# A nanobody against sulfur reduction protein DsrE

A glutamate on a strand of the target, sulfur reduction protein DsrE, stood out in the starting complex, where it formed salt bridges with neighbouring arginines of the nanobody. Around it lay leucines, lysines and loops with exposed backbone.

Target: MKLAIILNTNDPETAWNALRLAHRAVQEKDTVSVFLLGNGVELEQIQSDQFKVQDMLKQYIEASGEILACGTCLKSRGMTEGSQSCPASNLDTLYKLIKKSDKVLTF

Starting nanobody: QLQLVESGGGLVQAGGSLRLSCTASGSTRRMGWFRQGPGKEREFVAYILVDFDATYYADSVKGRFTISRDNAKNTLYLQMNSLKSEDTAVYYCAAVEKGAPLAYYVWGKGTRVTVSS

In silico complex, binder last:
Amino acid sequence: MKLAIILNTNDPETAWNALRLAHRAVQEKDTVSVFLLGNGVELEQIQSDQFKVQDMLKQYIEASGEILACGTCLKSRGMTEGSQSCPASNLDTLYKLIKKSDKVLTF
Amino acid sequence: QLQLVESGGGLVQAGGSLRLSCTASGSTRRMGWFRQGPGKEREFVAYILVDFDATYYADSVKGRFTISRDNAKNTLYLQMNSLKSEDTAVYYCAAVEKGAPLAYYVWGKGTRVTVSS
Repeated sequence: MKLAIILNTNDPETAWNALRLAHRAVQEKDTVSVFLLGNGVELEQIQSDQFKVQDMLKQYIEASGEILACGTCLKSRGMTEGSQSCPASNLDTLYKLIKKSDKVLTF
Repeated sequence: QLQLVESGGGLVQAGGSLRLSCTASGSTRRMGWFRQGPGKEREFVAYILVDFDATYYADSVKGRFTISRDNAKNTLYLQMNSLKSEDTAVYYCAAVEKGAPLAYYVWGKGTRVTVSS
């Protein structure tokens, strides 16, 4: 299955659950891409003792999970453009991603 | 280890076109092109998410360059149209191997593109 997950929030529990599902889908050999929009581009900055977001992100990346960040959303927050592990992207790329996915989920 | 072999570079007049090719020795999940102009840092040009056929371009090349892939040949292409002198650079193919950590691009040796005025 080709799965696209859109994360729109920096809420720790929501981000943690999105990443848990994304990681499980990769373990099932699904093709997964996580796209960060709005406050979701702050994913790497989320700190929570209760919801281990950074641990889950590390596991997802190490399992070869794809993750992209909206470049416009990064710029509007004064953040540097993405990294090799989480490259910058845009709405044109997101549209193509959605068009080729079997399922699209938003968190 | 994944290996990438580029071809298609050369000398071309401004306004002209070239197509670069990059053949990968194994399965990839992300492929792209970067370039390094004289006295400049290497800069991003374009990438493709292999399984989604989703493309992304640097602003400086959008509308002029097209990234594409032939899955059967495991070959990445960069069609470069309306070339300008500032497009003169060594062009590098880059890829993330399927199953490899996302932080690791494997790099080709590069192919030189020279745009004359």

All structures and binding effects described here were computed rather than measured. Numbering runs sequentially along each chain, not by an antibody scheme. Each variant added nanobody mutations to the baseline, the best design so far, and was compared with it.

## R29L

R29 formed a salt bridge with target E66 and a hydrogen bond to the backbone of target S64. With leucine, predicted affinity rose, and R29L entered the baseline. L29 only grazed those residues, but nanobody L102 gained a backbone hydrogen bond with target I61. The charge was probably dispensable because R30 still paired with the glutamate.

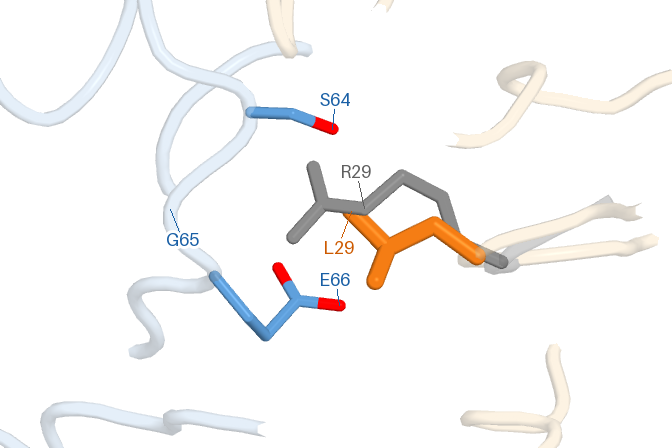
R29L beside target S64, G65 and E66, with the old side chain gray, the new one orange and target residues blue. These views use one predicted model apiece and draw its polar contacts as dashes; some don't hold up in repeat predictions, and the text doesn't count them.

## R30K + Y105N

R30 paired with target E66, bonded to the Q84 and S85 backbone and rested on P87; Y105 contacted target Q84. Predicted affinity fell. K30 kept only the salt bridge, and N105 had no lasting contact, suggesting that charge alone could not hold this target loop.

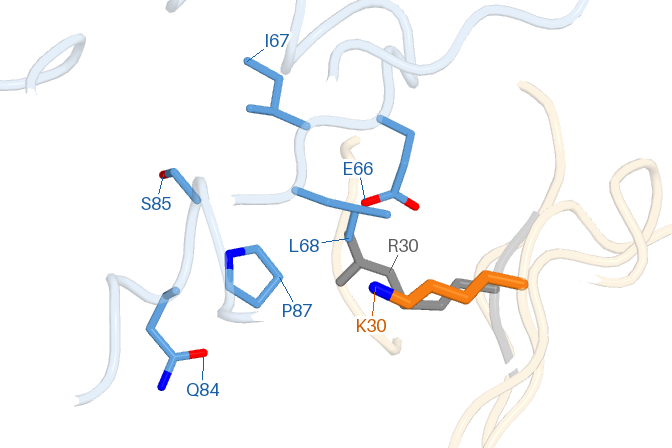
R30K near target E66, Q84, S85 and P87.

## A54N + L102N

A54 lay against target K96, while L102 touched target E66 and S85 and bonded to I61. The pair was predicted to be harmful. N54 added target T93 and N102 bonded to the target G65 backbone, but nanobody Y47 and L49 lost contacts, which may have outweighed the gains.

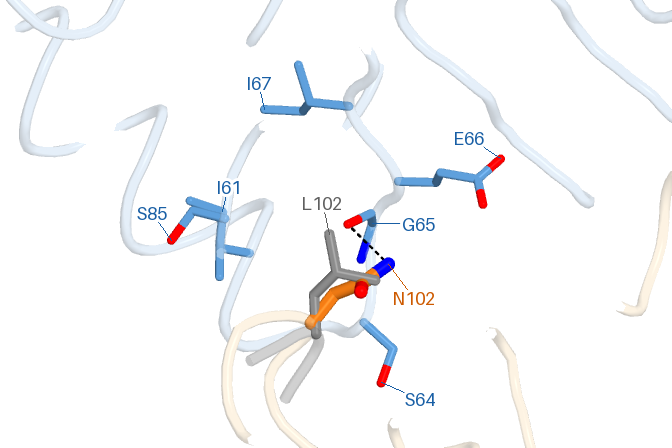
L102N among target I61, S64, G65 and E66.

## Y56D + L102K

Y56 covered target A88, S89 and N90, and L102 shared a backbone bond with target I61. Predicted affinity was much lower. D56 gained hydrogen bonds and a salt bridge to target K96 but approached target D92, while K102 disengaged. Lost packing and like-charge repulsion were plausible costs.

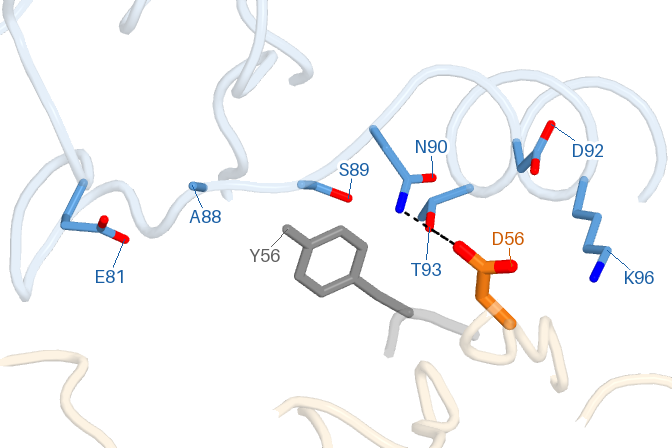
Y56D near target N90, D92, T93 and K96.

## K98N

K98 only brushed target S64. Asparagine was computed to be unfavorable. It made no persistent contact, and so small a change at the interface did not explain the result.

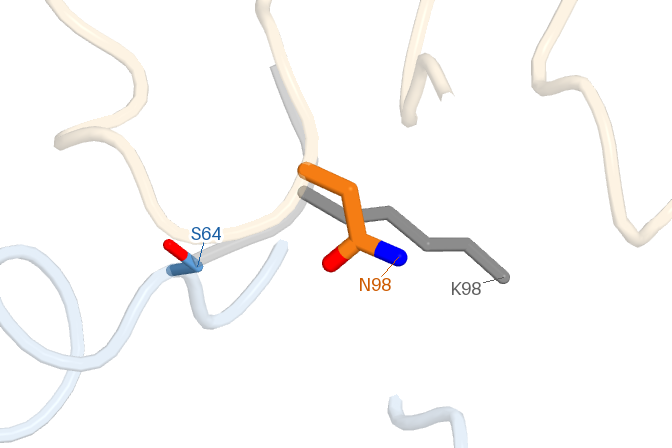
K98N beside target S64.

## L49H + G99Q

L49 nestled against target E66, L68 and L97, and the G99 backbone bonded to target S64. This variant had lower predicted affinity. H49 hydrogen-bonded to the glutamate but left both leucines, and Q99 lost the backbone bond. The new polar contact apparently did not repay those losses.

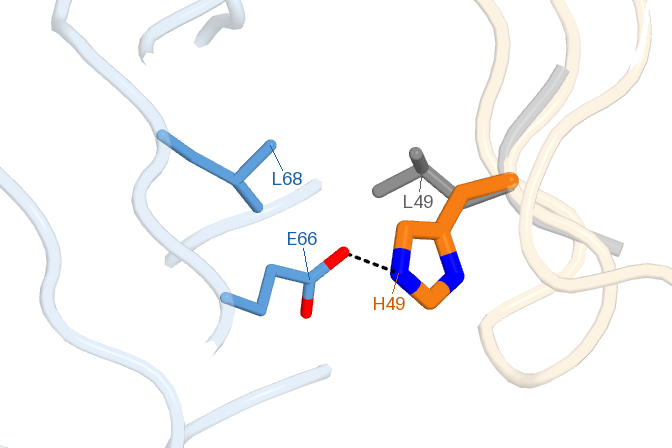
L49H near target E66 and L68, with the old binder laid onto the new pose.

## F52W + A103Y

F52 sat on target T31, V32, S33 and L97, whereas A103 scarcely reached target S85. Predicted affinity was higher, and both mutations joined the baseline. W52 kept the same partners; Y103 met target I61 and bonded through its backbone to target Q84. The added contacts pointed to the tyrosine, although its effect was not isolated.

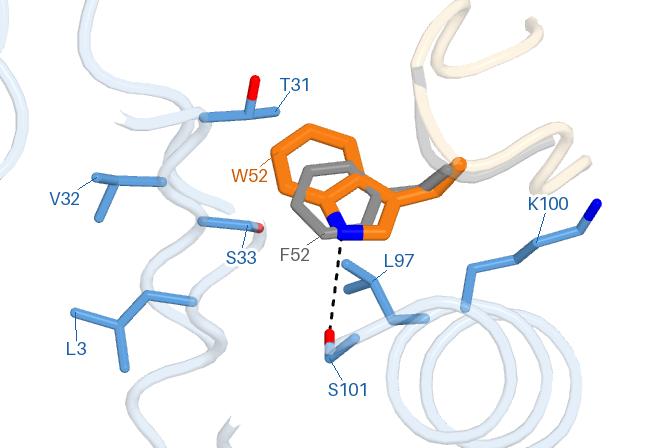
F52W against target T31, V32, S33 and L97.

## W52N

W52 occupied the patch formed by target T31, V32, S33 and L97. Predicted affinity fell sharply with asparagine, and the complex could not be modelled reliably. The patch probably needed a large nonpolar surface, which either aromatic residue supplied.

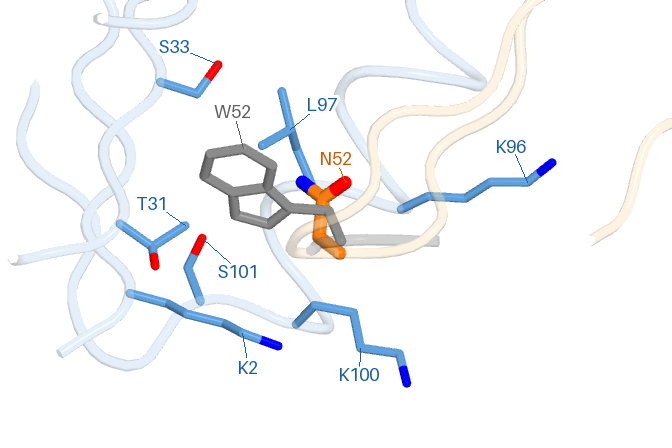
W52N near target T31, S33 and L97, with the variant laid onto the earlier design's pose.

## L29Y + R30K

L29 skimmed target S64 and E66, while R30 linked target E66 to Q84, S85 and P87. The combination was computed to be strongly unfavorable. Y29 leaned on target S64, but K30 lost the salt bridge and nanobody Y47 lost its hydrogen bonds. Either mutation could have loosened this network.

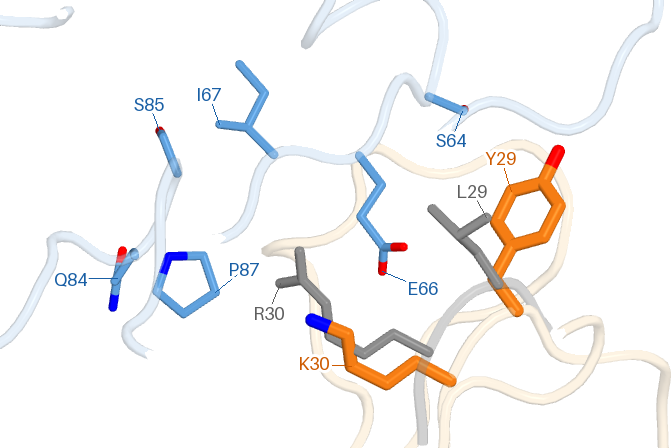
L29Y + R30K near target S64, E66, Q84 and P87.

## L49E + Y105F

L49 touched target E66 and L68, and Y105 bonded to the target Q84 backbone. Predicted affinity was far lower, with no dependable binding geometry. A carboxylate beside the target glutamate was a likely liability, though removing the tyrosine hydroxyl may have contributed.

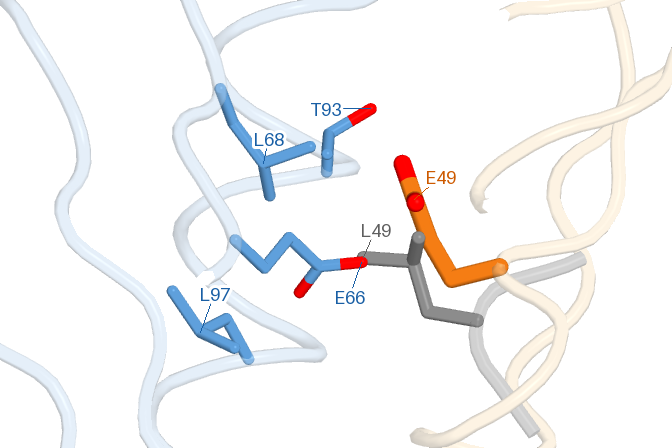
L49E among target E66, L68, T93 and L97.

## D51S + D53T

D51 rested on target T31 and bonded through its backbone to target K2; D53 lay at the fringe of target K96 and K100. These mutations were predicted to be very harmful. The nanobody shifted, and both new residues made only glancing contact. The aspartates may have offered longer-range attraction to the target lysines.

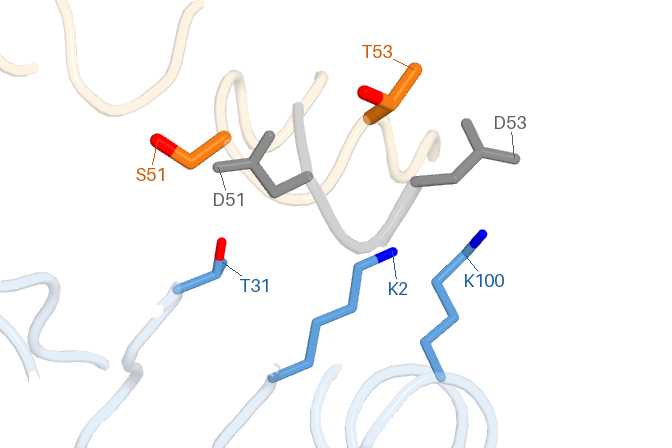
D51S + D53T near target K2, T31 and K100.

## L29S

L29 had only marginal contact with target S64 and E66. With serine, predicted affinity fell steeply. S29 found no stable partner, and nanobody R30 and L102 lost contacts. Leucine's nonpolar bulk perhaps helped position the surrounding loops.

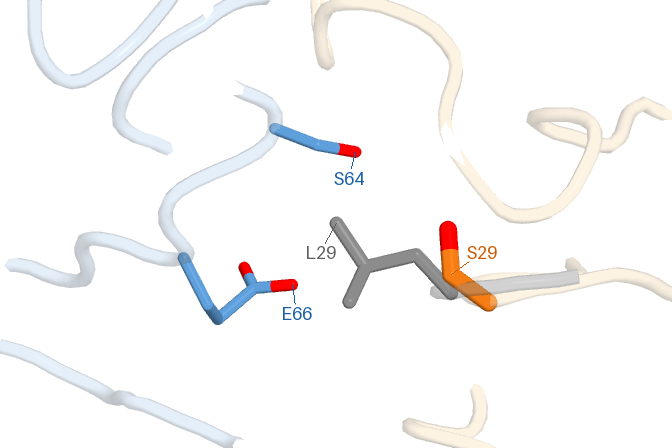
L29S beside target S64 and E66.

## Y56F + Y103I

Y56 lay across target A88, S89 and N90, and Y103 engaged target I61 and Q84. Much lower predicted affinity followed. Both replacements retained their packing partners, but I103 lacked the backbone bond to target Q84, and nanobody R30, Y47 and L102 shed contacts. The cost may therefore have been partly indirect.

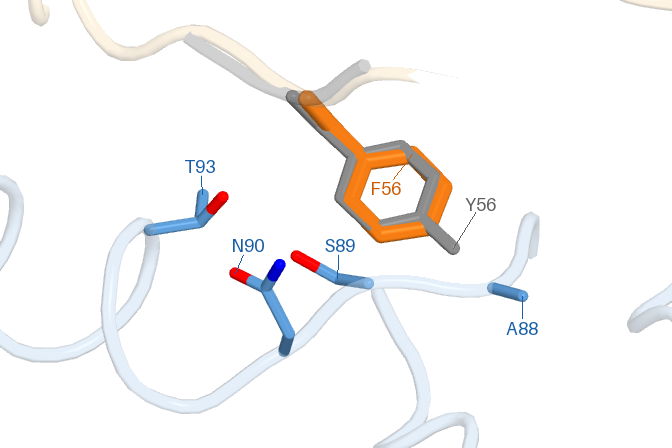
Y56F against target A88, S89 and N90.

## Y47E + D53T

Y47 touched target L68 and P87 and hydrogen-bonded to A88 and S89; D53 hardly reached target K96 and K100. The variant was computed to be highly unfavorable. E47 lost those contacts, T53 stayed peripheral and the nanobody moved. Glutamate probably could not replace a ring that both packed and bonded.

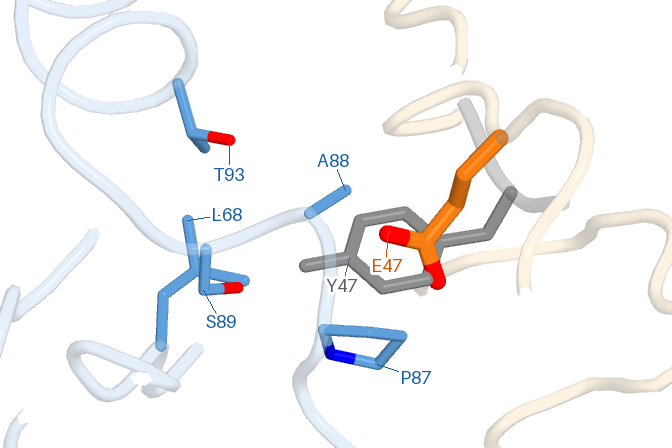
Y47E near target L68, P87, A88 and S89.

## W52F + L102S

W52 covered target T31, V32, S33 and L97, while L102 contacted target I61, S64, G65, E66 and S85. Predicted affinity rose, making this the baseline. The restored F52 also reached target K2 and K100, S102 bonded to the target G65 backbone, and Y103 bonded to target E62. Together these gains seemingly outweighed R30's release of target Q84, S85 and P87.

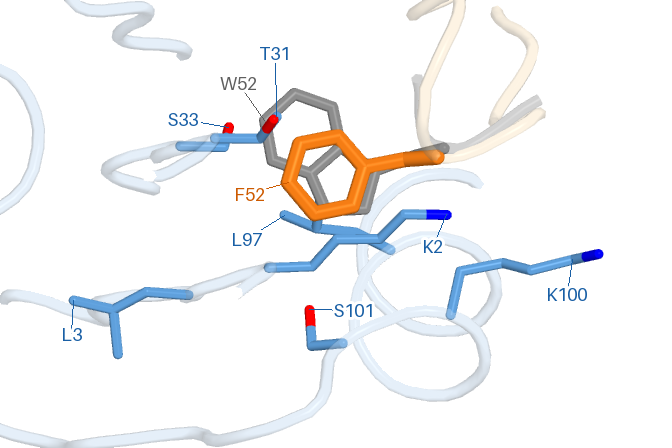
W52F among target K2, T31, S33, L97 and K100.

## L49F + P101H

L49 abutted target L68, and P101 rested on target E62. The pair was predicted to be severely harmful, and no trustworthy complex emerged. Crowding at position 49 or loss of proline's loop constraint could have been responsible.

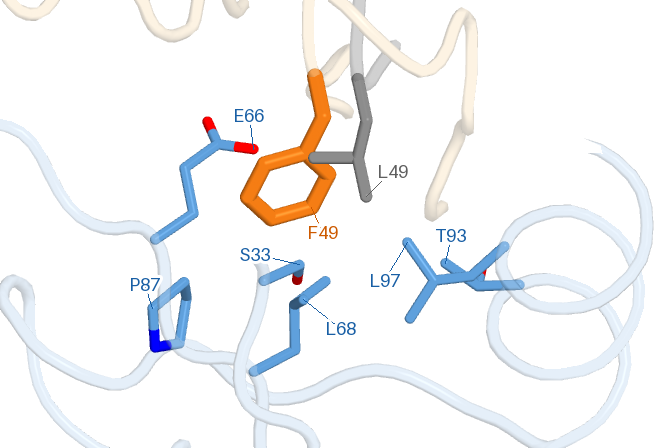
L49F near target E66, L68 and L97.

## D53L + P101R

D53 lay just within reach of target K96 and K100, and P101 contacted target E62. Predicted affinity fell substantially. L53 made no sustained contact, and R101 merely grazed target I61 and E62 without forming a salt bridge. Lost negative charge and a looser loop were both possible causes.

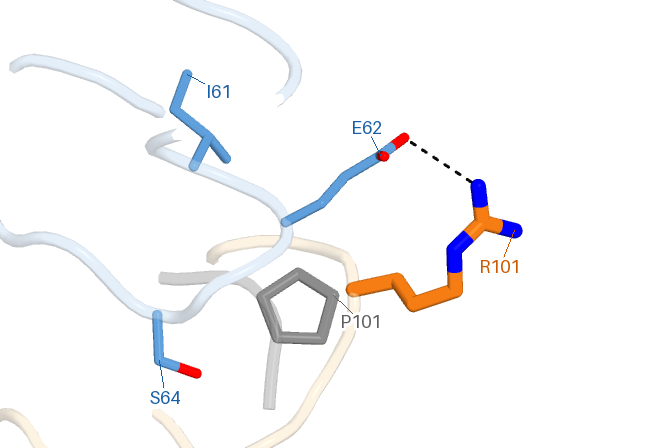
P101R beside target I61, E62 and S64.

## R30K + Y105L

R30 paired with target E66, and Y105 leaned on target Q84. Predicted affinity was markedly lower. K30 preserved the salt bridge, but L105 disengaged, and nanobody L29, G99 and P101 lost contacts. Side-chain shape seemed to matter at one or both positions.

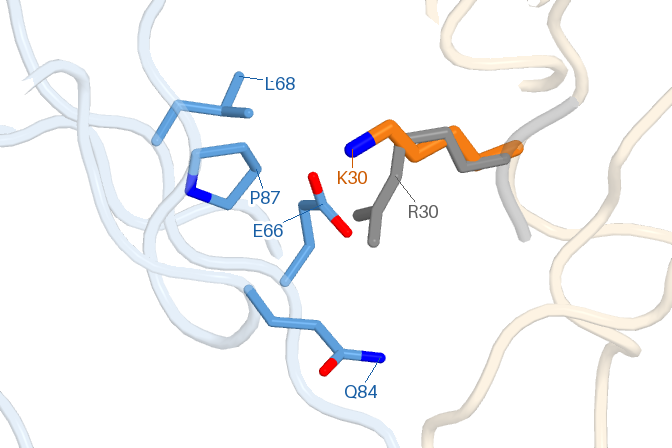
R30K near target E66, L68, Q84 and P87.

## Y47D + Y56F

Y47 hydrogen-bonded to target A88 and S89, which Y56 covered along with target N90. The change was computed to be very unfavorable. D47 held no contact, and F56 moved to target T93 and K96. Leaving the loop without either ring probably accounted for the loss.

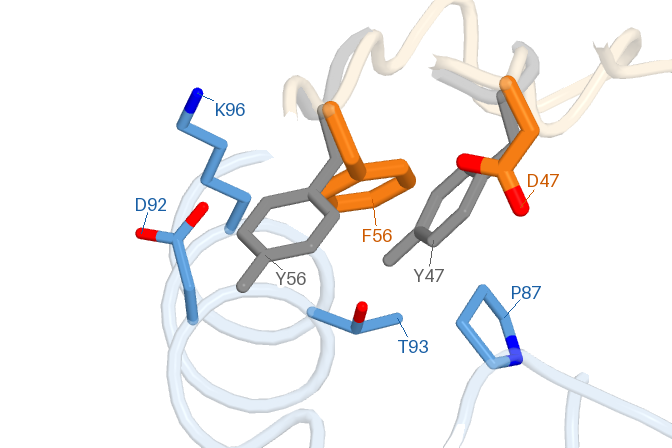
Y47D + Y56F near target P87, D92, T93 and K96, with the old binder laid onto the new pose.

## The resulting design

The best design carried R29L + L102S + A103Y, with position 52 back at phenylalanine. Its predicted affinity was far higher than that of the starting nanobody, and its interface was modelled with confidence.

Final nanobody: QLQLVESGGGLVQAGGSLRLSCTASGSTLRMGWFRQGPGKEREFVAYILVDFDATYYADSVKGRFTISRDNAKNTLYLQMNSLKSEDTAVYYCAAVEKGAPSYYYVWGKGTRVTVSS

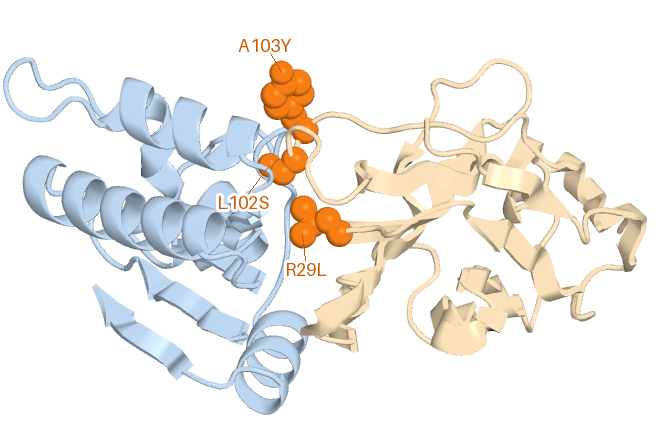
The final complex, with DsrE pale blue, the nanobody pale orange and side chains that differ from the start as orange spheres.

## What DsrE wants from a binder

Along the target's strands, the predictions favored an aromatic residue at nanobody position 52, leucine at 49 against target L68, and arginine at 30 opposite target E66. At position 29, leucine did better than arginine or serine despite little direct contact.

Against the target's loops, they favored tyrosines at nanobody positions 47, 56, 103 and 105. Backbone hydrogen bonds from G99, A100 and S102 fastened the nanobody to target S64 and I61, with P101 resting on target E62. Aspartates were preferred at 51 and 53, near the target lysines.

The predictions disfavored swapping these aromatics for smaller polar or acidic residues, placing polar or bulkier groups at 49, substituting lysine for R30, and exchanging K98 for asparagine. Only positions 29, 52 and 98 were changed alone, so the other preferences remained inferences from paired mutations.